The binder covers a patch of the Corynebacterium PTS glucose transporter subunit IIA where strands rich in hydrophobic side chains meet short helices and loops bearing polar and charged groups. The binder itself is a helical miniprotein of 64 residues. All structures and binding outcomes here are computed, not measured.

Target sequence: MNAALAGAATGTRTERSTDSPAAQPQDHGPLEVRAPIPGTVIPLSQVEDKTFASETVGRGLAIRPEQGVLEAVAPVSGRIMQLFPHAFAIMTDDRIGVLVHLGIDTVELNGQGFTVHAAKGDHVVQGQPIVTYDVPAVAAAGRPTTVPVVVMDSRRMEITMASEPAENESVTTMRPLFSVEKPTPRG

Starting binder: MREEMKERIRRFWREGGDFEESLVPDPGRFSENEIEFLFEIADEPLTEEEFERKLEEYLDRLEQ

Computed backbone of the complex, before any changes:
């Protein structure tokens, strides 16, 4: 029963150290940004908000989420720099800020459709649940449900980004979404 | 317009105390111009006088 599903599920124990934790104190390898929710990848130019579509906030991708009540997880490990019911930003130890924005114009829902599981200033690990996103509720309120995932201020940074999934490809939570190569550490 | 921008940016700068070294603008709350300025100043600890000077210089640039 339980253990067969959850525990066996996961032989999670066998590989856990090969994945996330080993990546945290990196030797300056690329930062891997993982999908915070499942859905279909689209380019930022298709987002219905000009600050995202123009990349003024940053470069990245967007996800058209699956239907259902989803857990939006931390796409990177780091410290939560900002947290609203509809959006959160995490700063990595290498000072790369990653923003996840749940839906468009969703601030106007006053938190309806979202349940927050963390707080500003928290340290989080990649994959940790941050906000529960009720996609059907947001859609029923007439708001686009699209989720931009961007590296903040990346147009002004000397970073190299490489996307992993193709446009219109389906991704699951924690699928590698894109990588970011940080510039030489500043002295 | 100019005074409105200044008030929005000041309010956010003063409220960003938890992460003084990096301001994280929320695109749902700021215009493109405001976001650009907030990113420009995010890497530096600024006194209030230095912040005001940078704010005026940025806004002068926008009026072109």
């Amino acid at each position: 029963m339980n253990a067969a599903l959850a525990g066996a599920a996961t032989g999670t124990r066998t590989e856990r150290s090969t994945d996330s934790p080993a990546a945290q104190p990196q030797d300056h390898g690329p930062l891997e940004v993982r999908a915070p929710i499942p859905g279909t990848v689209i380019p930022l130019s298709q987002v219905e908000d000009k600050t995202f579509a123009s990349e003024t906030v940053g470069r990245g991708l967007a996800i058209r989420p699956e239907q259902g009540v989803l857990e939006a997880v931390a796409p990177v490990s780091g410290r939560i720099m900002q947290l609203f019911p509809h959006a959160f930003a995490i700063m990595t130890d290498d000072r790369i800020g990653v923003l996840v924005h749940l839906g468009i114009d969703t601030v106007e829902l006053n938190g309806q459709g979202f349940t927050v599981h963390a707080a500003k200033g928290d340290h989080v690990v990649q994959g940790q649940p941050i906000v529960t996103y009720d996609v059907p509720a947001v859609a029923a309120a007439g708001r686009p449900t699209t989720v931009p995932v961007v590296v903040m201020d990346s147009r002004r940074m000397e970073i190299t980004m490489a996307s992993e999934p193709a446009e219109n490809e389906s991704v699951t939570t924690m699928r590698p979404l894109f990588s970011v190569e940080k510039p030489t550490p500043r002295g | 317009m100019r005074e409105e921008m200044k008030e929005r940016i000041r309010r956010f700068w003063r409220e960003g105390g938890d992460f003084e070294e990096s301001l994280v603008p929320d695109p749902g709350r700021f215009s493109e111009n405001e976001i650009e300025f907030l990113f420009e100043i995010a890497d530096e600890p600024l006194t209030e006088e230095e912040f005001e000077r940078k704010l005026e210089e940025y806004l002068d640039r926008l009026e072109q």

Each mutant is made from the reference, meaning the best design so far, and is compared with it. The first reference is the starting binder, which cannot be placed on the target with confidence.

## Mutant 1: positions 15 and 24

Phenylalanine in place of Glu15, in the binder's first helix, and alanine in place of Val24, in its second, are together expected to hurt. One replacement trades a charge for an aromatic ring, and the other shortens a hydrophobic side chain. Neither design has a reliable position on the target, so contacts cannot explain the result. The starting binder remains the reference.

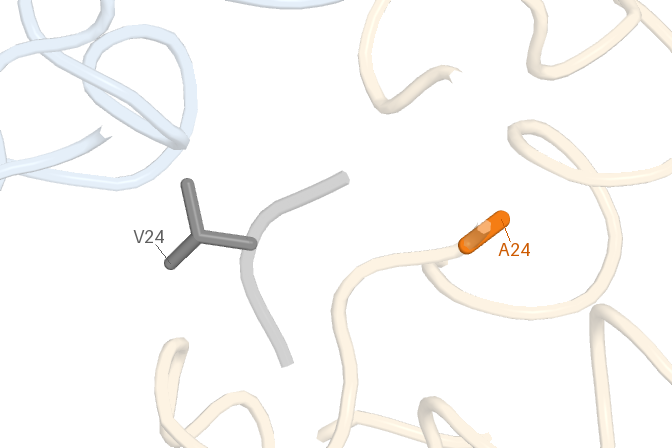
Alanine in place of binder Val24, with the old binder laid onto the new pose, the old side chain gray and the new one orange; target residues, blue in close-ups, are too distant to appear. Dashes in these pictures mark polar contacts in a single prediction; only those that persist from model to model count as bonds in the text.

## Mutant 2: position 15

With aspartate in place of Glu15 in the first helix, the binder ranks better. The side chain keeps its charge and loses one methylene group. The binder now has a defined pose, but its Asp15 makes no consistent contact with the target, so any effect is presumably indirect. This mutant becomes the reference.

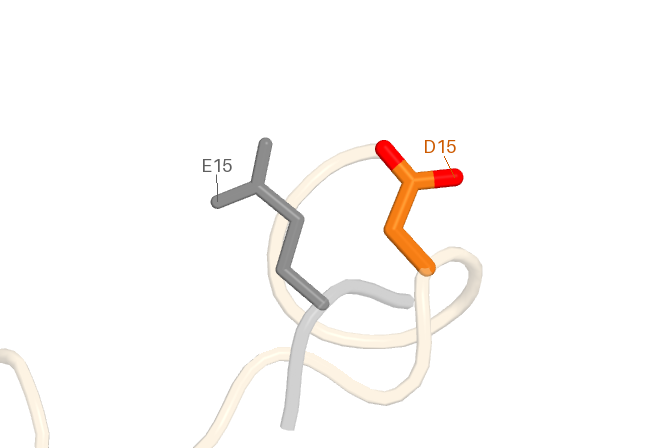
Aspartate in place of binder Glu15, with the old binder laid onto the new pose and no target residue near enough to draw.

## Mutant 3: positions 19 and 26

This mutant has tyrosine in place of Phe19 in the second helix and glycine in place of Asp26 in the following loop, and it ranks far worse. In the reference, binder Phe19 only grazes target Met152, while binder Asp26 rests against target Val107, close to the like charge of target Asp105.

Removing that repulsion might seem attractive, yet the mutant has no dependable pose. Glycine may loosen the loop and sacrifice its packing, or the added hydroxyl may be poorly accommodated. The effects cannot be separated, and neither replacement is kept.

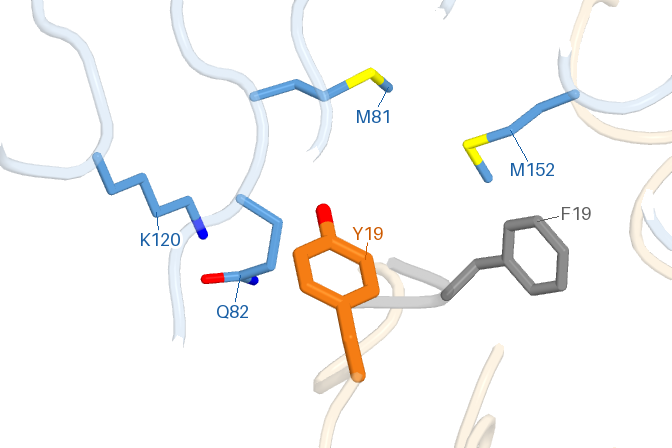
Tyrosine in place of binder Phe19, laid onto the reference pose, with target Met81, Gln82, Lys120 and Met152.

## Mutant 4: position 28

Tyrosine in place of Gly28, in the same binder loop, is expected to hurt greatly. The glycine lightly brushes target Asp49 and Thr51, and with tyrosine the binder's placement becomes uncertain. There may be too little room for a ring, or the loop may need a backbone shape that glycine adopts more easily. Gly28 stays.

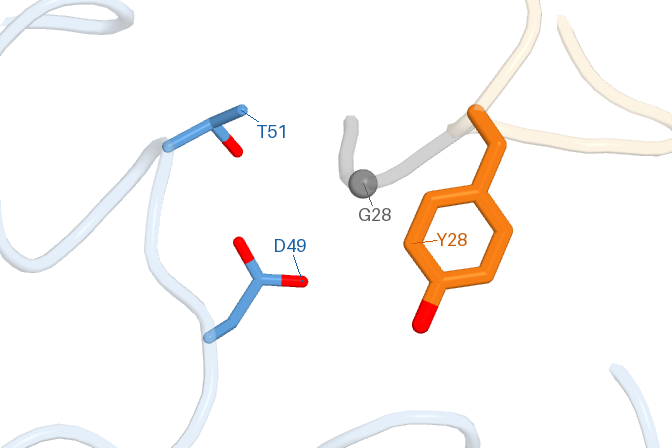
Tyrosine in place of binder Gly28, laid onto the reference pose, with target Asp49 and Thr51.

## Mutant 5: position 27

Leucine in place of the loop residue Pro27 ranks far worse. The proline nestles against target Phe52, Val57 and His101, whereas the mutant cannot be positioned reliably. Leucine is also hydrophobic, which suggests that the compact ring, or the restraint it puts on the backbone, is what suits this spot. The reference is unchanged.

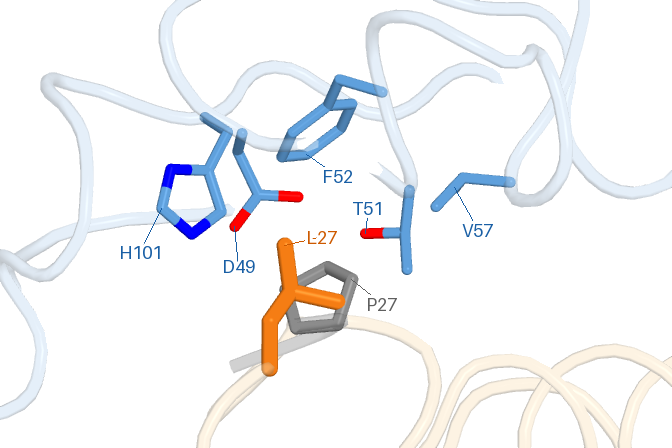
Leucine in place of binder Pro27, with target Asp49, Thr51, Phe52, Val57 and His101.

## Mutant 6: position 35

In the binder's third helix, methionine in place of Ile35 is expected to hurt badly. Isoleucine lies against target Thr51 and Thr56, and no trustworthy pose survives the replacement. A stiff, branched side chain may fit against these threonines better than a long, flexible one. Ile35 is retained.

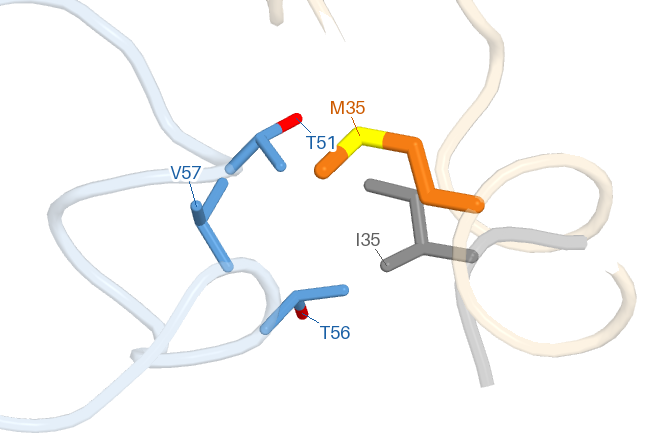
Methionine in place of binder Ile35, with target Thr51, Thr56 and Val57.

## Mutant 7: positions 21, 28, 39 and 40

Here the binder carries isoleucine in place of both Glu21 (second helix) and Gly28 (loop), with tyrosine in place of Phe39 and aspartate in place of Glu40 (third helix). It ranks far worse.

In the reference, binder Glu21 hydrogen-bonds to target Gln82, and binder Phe39 sits against target Val57, Met152 and Asp153. Binder Gly28 skims target Asp49 and Thr51, and binder Glu40 just reaches target Arg156. The mutant's pose is too uncertain for comparison. Crowding at position 28 would agree with mutant 4, but no single replacement can be blamed, and the set is dropped.

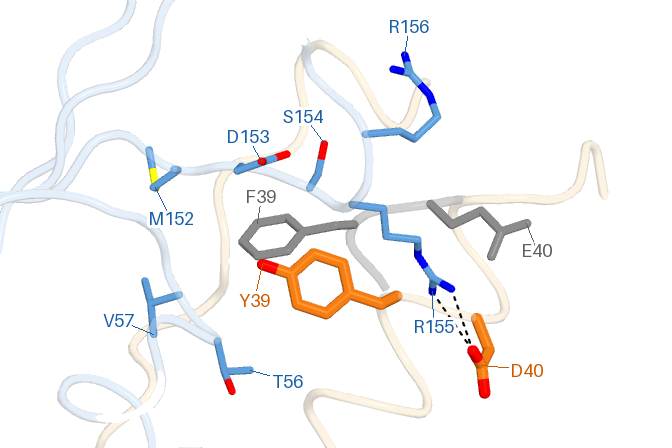
Tyrosine in place of binder Phe39 and aspartate in place of Glu40, with target Thr56, Val57 and Met152 through Arg156.

## Mutant 8: positions 20 and 39

Here the binder carries isoleucine in place of Glu20 (second helix) and tyrosine in place of Phe39 (third helix). It ranks far better.

Binder Glu20 lies against target Met81 and Gln82, whereas Ile20 meets target Met152, a natural partner for a hydrocarbon side chain. Binder Tyr39 preserves the ring's packing against target Val57, Met152 and Asp153 and adds hydrogen bonds to the backbone of Val57 and Asp153. Its own backbone also hydrogen-bonds to target Arg156.

Elsewhere, binder Glu21 gains packing against target Gln82, and binder Val24 against target Phe88. Binder Pro27 loses touch with target His101, and binder Asp43 gives up both a salt bridge to target Arg156 and its closeness to the like-charged target Asp153. The tyrosine hydroxyl plausibly anchors the ring, though this mutant alone cannot divide the credit. Both replacements enter the reference.

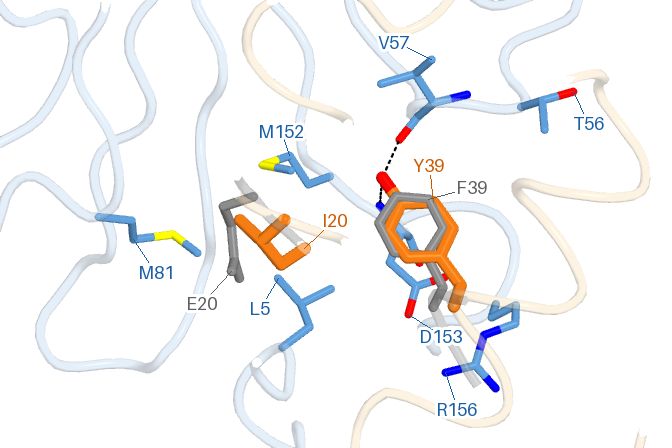
Tyrosine in place of binder Phe39 and isoleucine in place of Glu20, with target Leu5, Thr56, Val57, Met81, Met152, Asp153 and Arg156.

## Mutant 9: position 62

Isoleucine in place of Leu62, in the binder's fourth helix, ranks about the same. Neither side chain engages the target steadily, and the two match in size and hydrophobic character. The reference keeps Leu62.

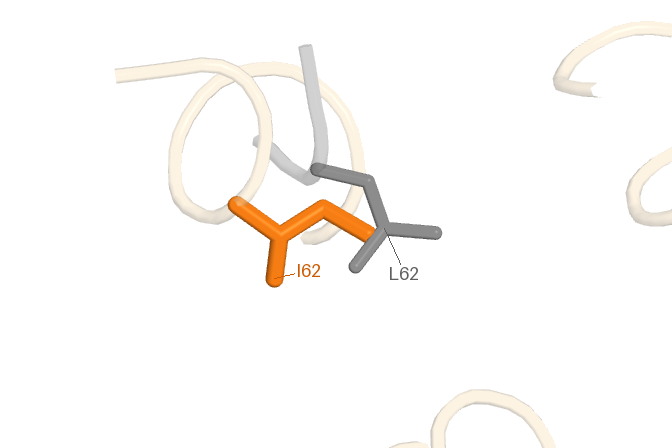
Isoleucine in place of binder Leu62, with no target residue close enough to show.

## Mutant 10: positions 38 and 39

Isoleucine in place of Leu38 and methionine in place of Tyr39, neighbours in the third helix, are expected to hurt severely. Binder Leu38 has no lasting target contact, while Tyr39 supplies both packing and hydrogen bonds. The mutant lacks a convincing pose. Loss of the ring and hydroxyl is a likely cause, although isoleucine, which branches close to the backbone, could also disturb the helix. Neither is carried forward.

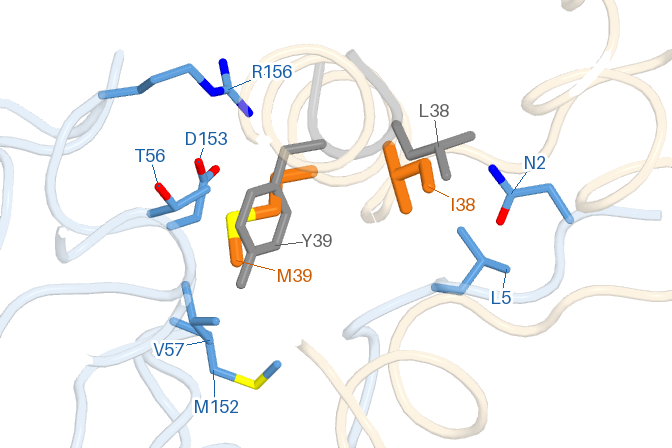
Methionine in place of binder Tyr39 and isoleucine in place of Leu38, with target Asn2, Leu5, Thr56, Val57, Met152, Asp153 and Arg156.

## Mutant 11: position 42

Tyrosine in place of Ala42, further along the third helix, is expected to make little difference. Despite its size, the ring finds no stable partner on the target, and neither does the alanine. The reference stands.

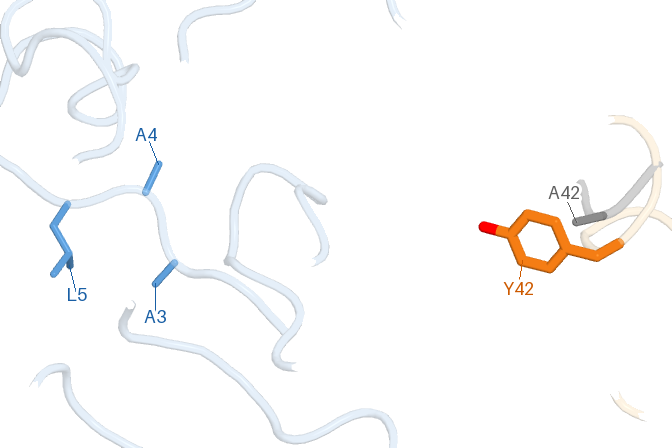
Tyrosine in place of binder Ala42, with target Ala3, Ala4 and Leu5.

## Mutant 12: positions 25, 32, 42 and 54

This mutant combines alanine in place of Pro25 (second helix), leucine in place of Glu32 and valine in place of Ala42 (third helix), and arginine in place of Lys54 (fourth helix). It ranks better.

Where binder Glu32 meets only target Thr56, Leu32 spreads across target Lys50, Thr51, Ser54 and Thr56. These residues are polar, but their carbon atoms offer a surface for leucine to cover. Binder Ala25 retains the proline's packing against target Phe84 and its backbone hydrogen bond to target His86, while losing the bond to target His101. Binder positions 42 and 54 have no steady contact before or after.

The second helix also gains packing, with binder Glu21, Leu23 and Val24 reaching target Phe84, Val57 and Met152, respectively. Broader nonpolar contact may explain the gain, but no replacement is tested alone. All four pass into the reference.

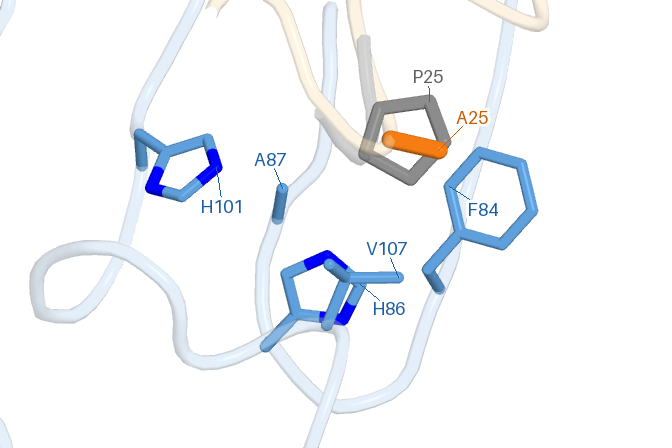
Alanine in place of binder Pro25, with target Phe84, His86, Ala87, His101 and Val107.

## Mutant 13: positions 35 and 40

With leucine in place of Ile35 and tyrosine in place of Glu40, both in the third helix, the binder ranks far worse. Leucine still meets target Thr51 and Thr56 and also reaches target Val57. Tyrosine, like the glutamate, only brushes target Arg156, and binder Val24 loses its contact with target Met152.

These modest shifts do not explain so large a drop. A preference for isoleucine's shape would fit mutant 6 too, but the replacement at position 40 may contribute. Both are discarded.

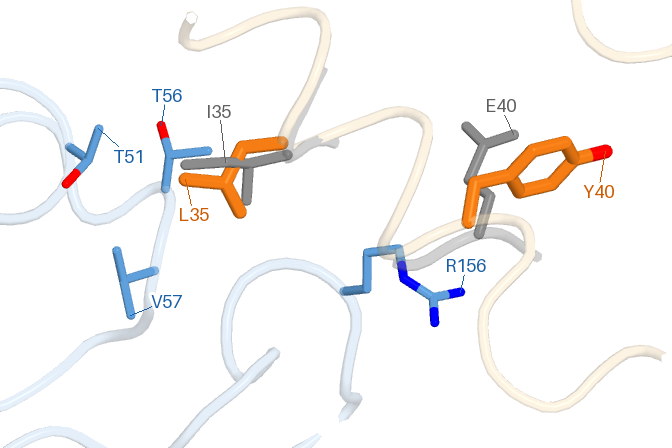
Leucine in place of binder Ile35 and tyrosine in place of Glu40, with target Thr51, Thr56, Val57 and Arg156.

## Mutant 14: position 39

Phenylalanine in place of Tyr39 in the third helix is expected to hurt greatly. The ring still lies against target Val57 and Asp153 and now touches target Met152, which binder Val24 no longer reaches. The hydrogen bond from the binder backbone to target Arg156 persists, but those to the backbone of target Val57 and Asp153 disappear.

Because only the hydroxyl is removed, this mutant isolates its value and suggests that its hydrogen bonds also contribute to the gain in mutant 8. Tyr39 stays.

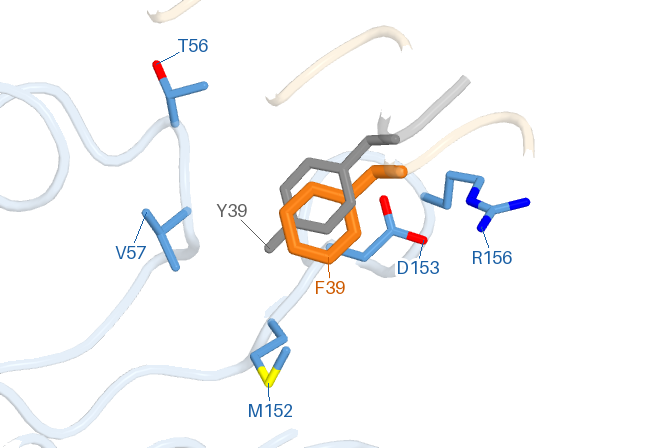
Phenylalanine in place of binder Tyr39, with target Thr56, Val57, Met152, Asp153 and Arg156.

## Mutant 15: position 15

Glutamate in place of Asp15, restoring the starting residue in the first helix, ranks about the same. Neither acid contacts the target consistently. The benefit in mutant 2 therefore seems to depend on the surrounding sequence, perhaps fading once other contacts hold the pose. Asp15 remains.

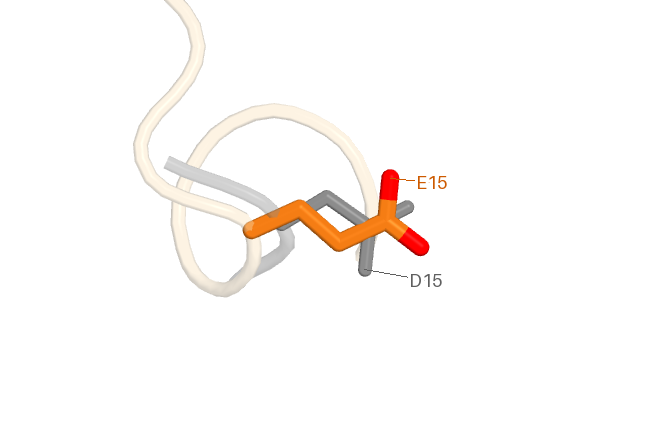
Glutamate in place of binder Asp15, with no target residue near enough to draw.

## The resulting design and what the target favors

The best design overall is mutant 12, which also carries the replacements from mutants 2 and 8. It ranks far better than the starting binder, and its interface is predicted with confidence.

Final binder: MREEMKERIRRFWRDGGDFIESLVADPGRFSLNEIEFLYEIVDEPLTEEEFERRLEEYLDRLEQ

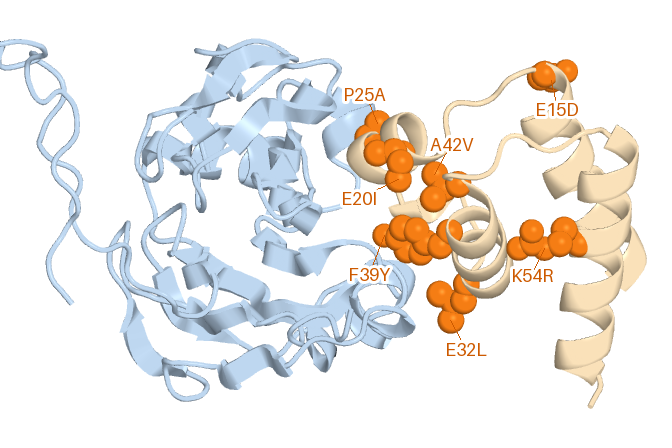
The whole final complex, with the target pale blue, the binder pale orange and the side chains that differ from the start as orange spheres.

The predictions most clearly favor tyrosine at binder position 39, where it packs against target Val57 and Asp153 and hydrogen-bonds to their backbone. They also favor isoleucine at 35, against target Thr51 and Thr56, and a loop with proline at 27 and glycine at 28, the proline resting on target Thr51, Phe52 and Val57.

Other positions contribute to the modelled interface without being tested singly. Binder Val24 sets a compact hydrophobic side chain among target Gln82, Phe84, Ala87, Phe88, Leu99 and Met152, with binder Ile20, Leu23, Ala25 and Leu32 extending the nonpolar cover. Among the binder's acids, Glu21 lies against target Gln82 and Phe84, Asp26 touches target Val107, and Glu36 forms a salt bridge with target Arg155.

The predictions argue against removing the hydroxyl at binder position 39, adding bulk at 28, or treating hydrophobic side chains as interchangeable at 27 and 35. What they favor on this surface is closely fitted nonpolar packing, joined by a tyrosine that reaches the target's backbone.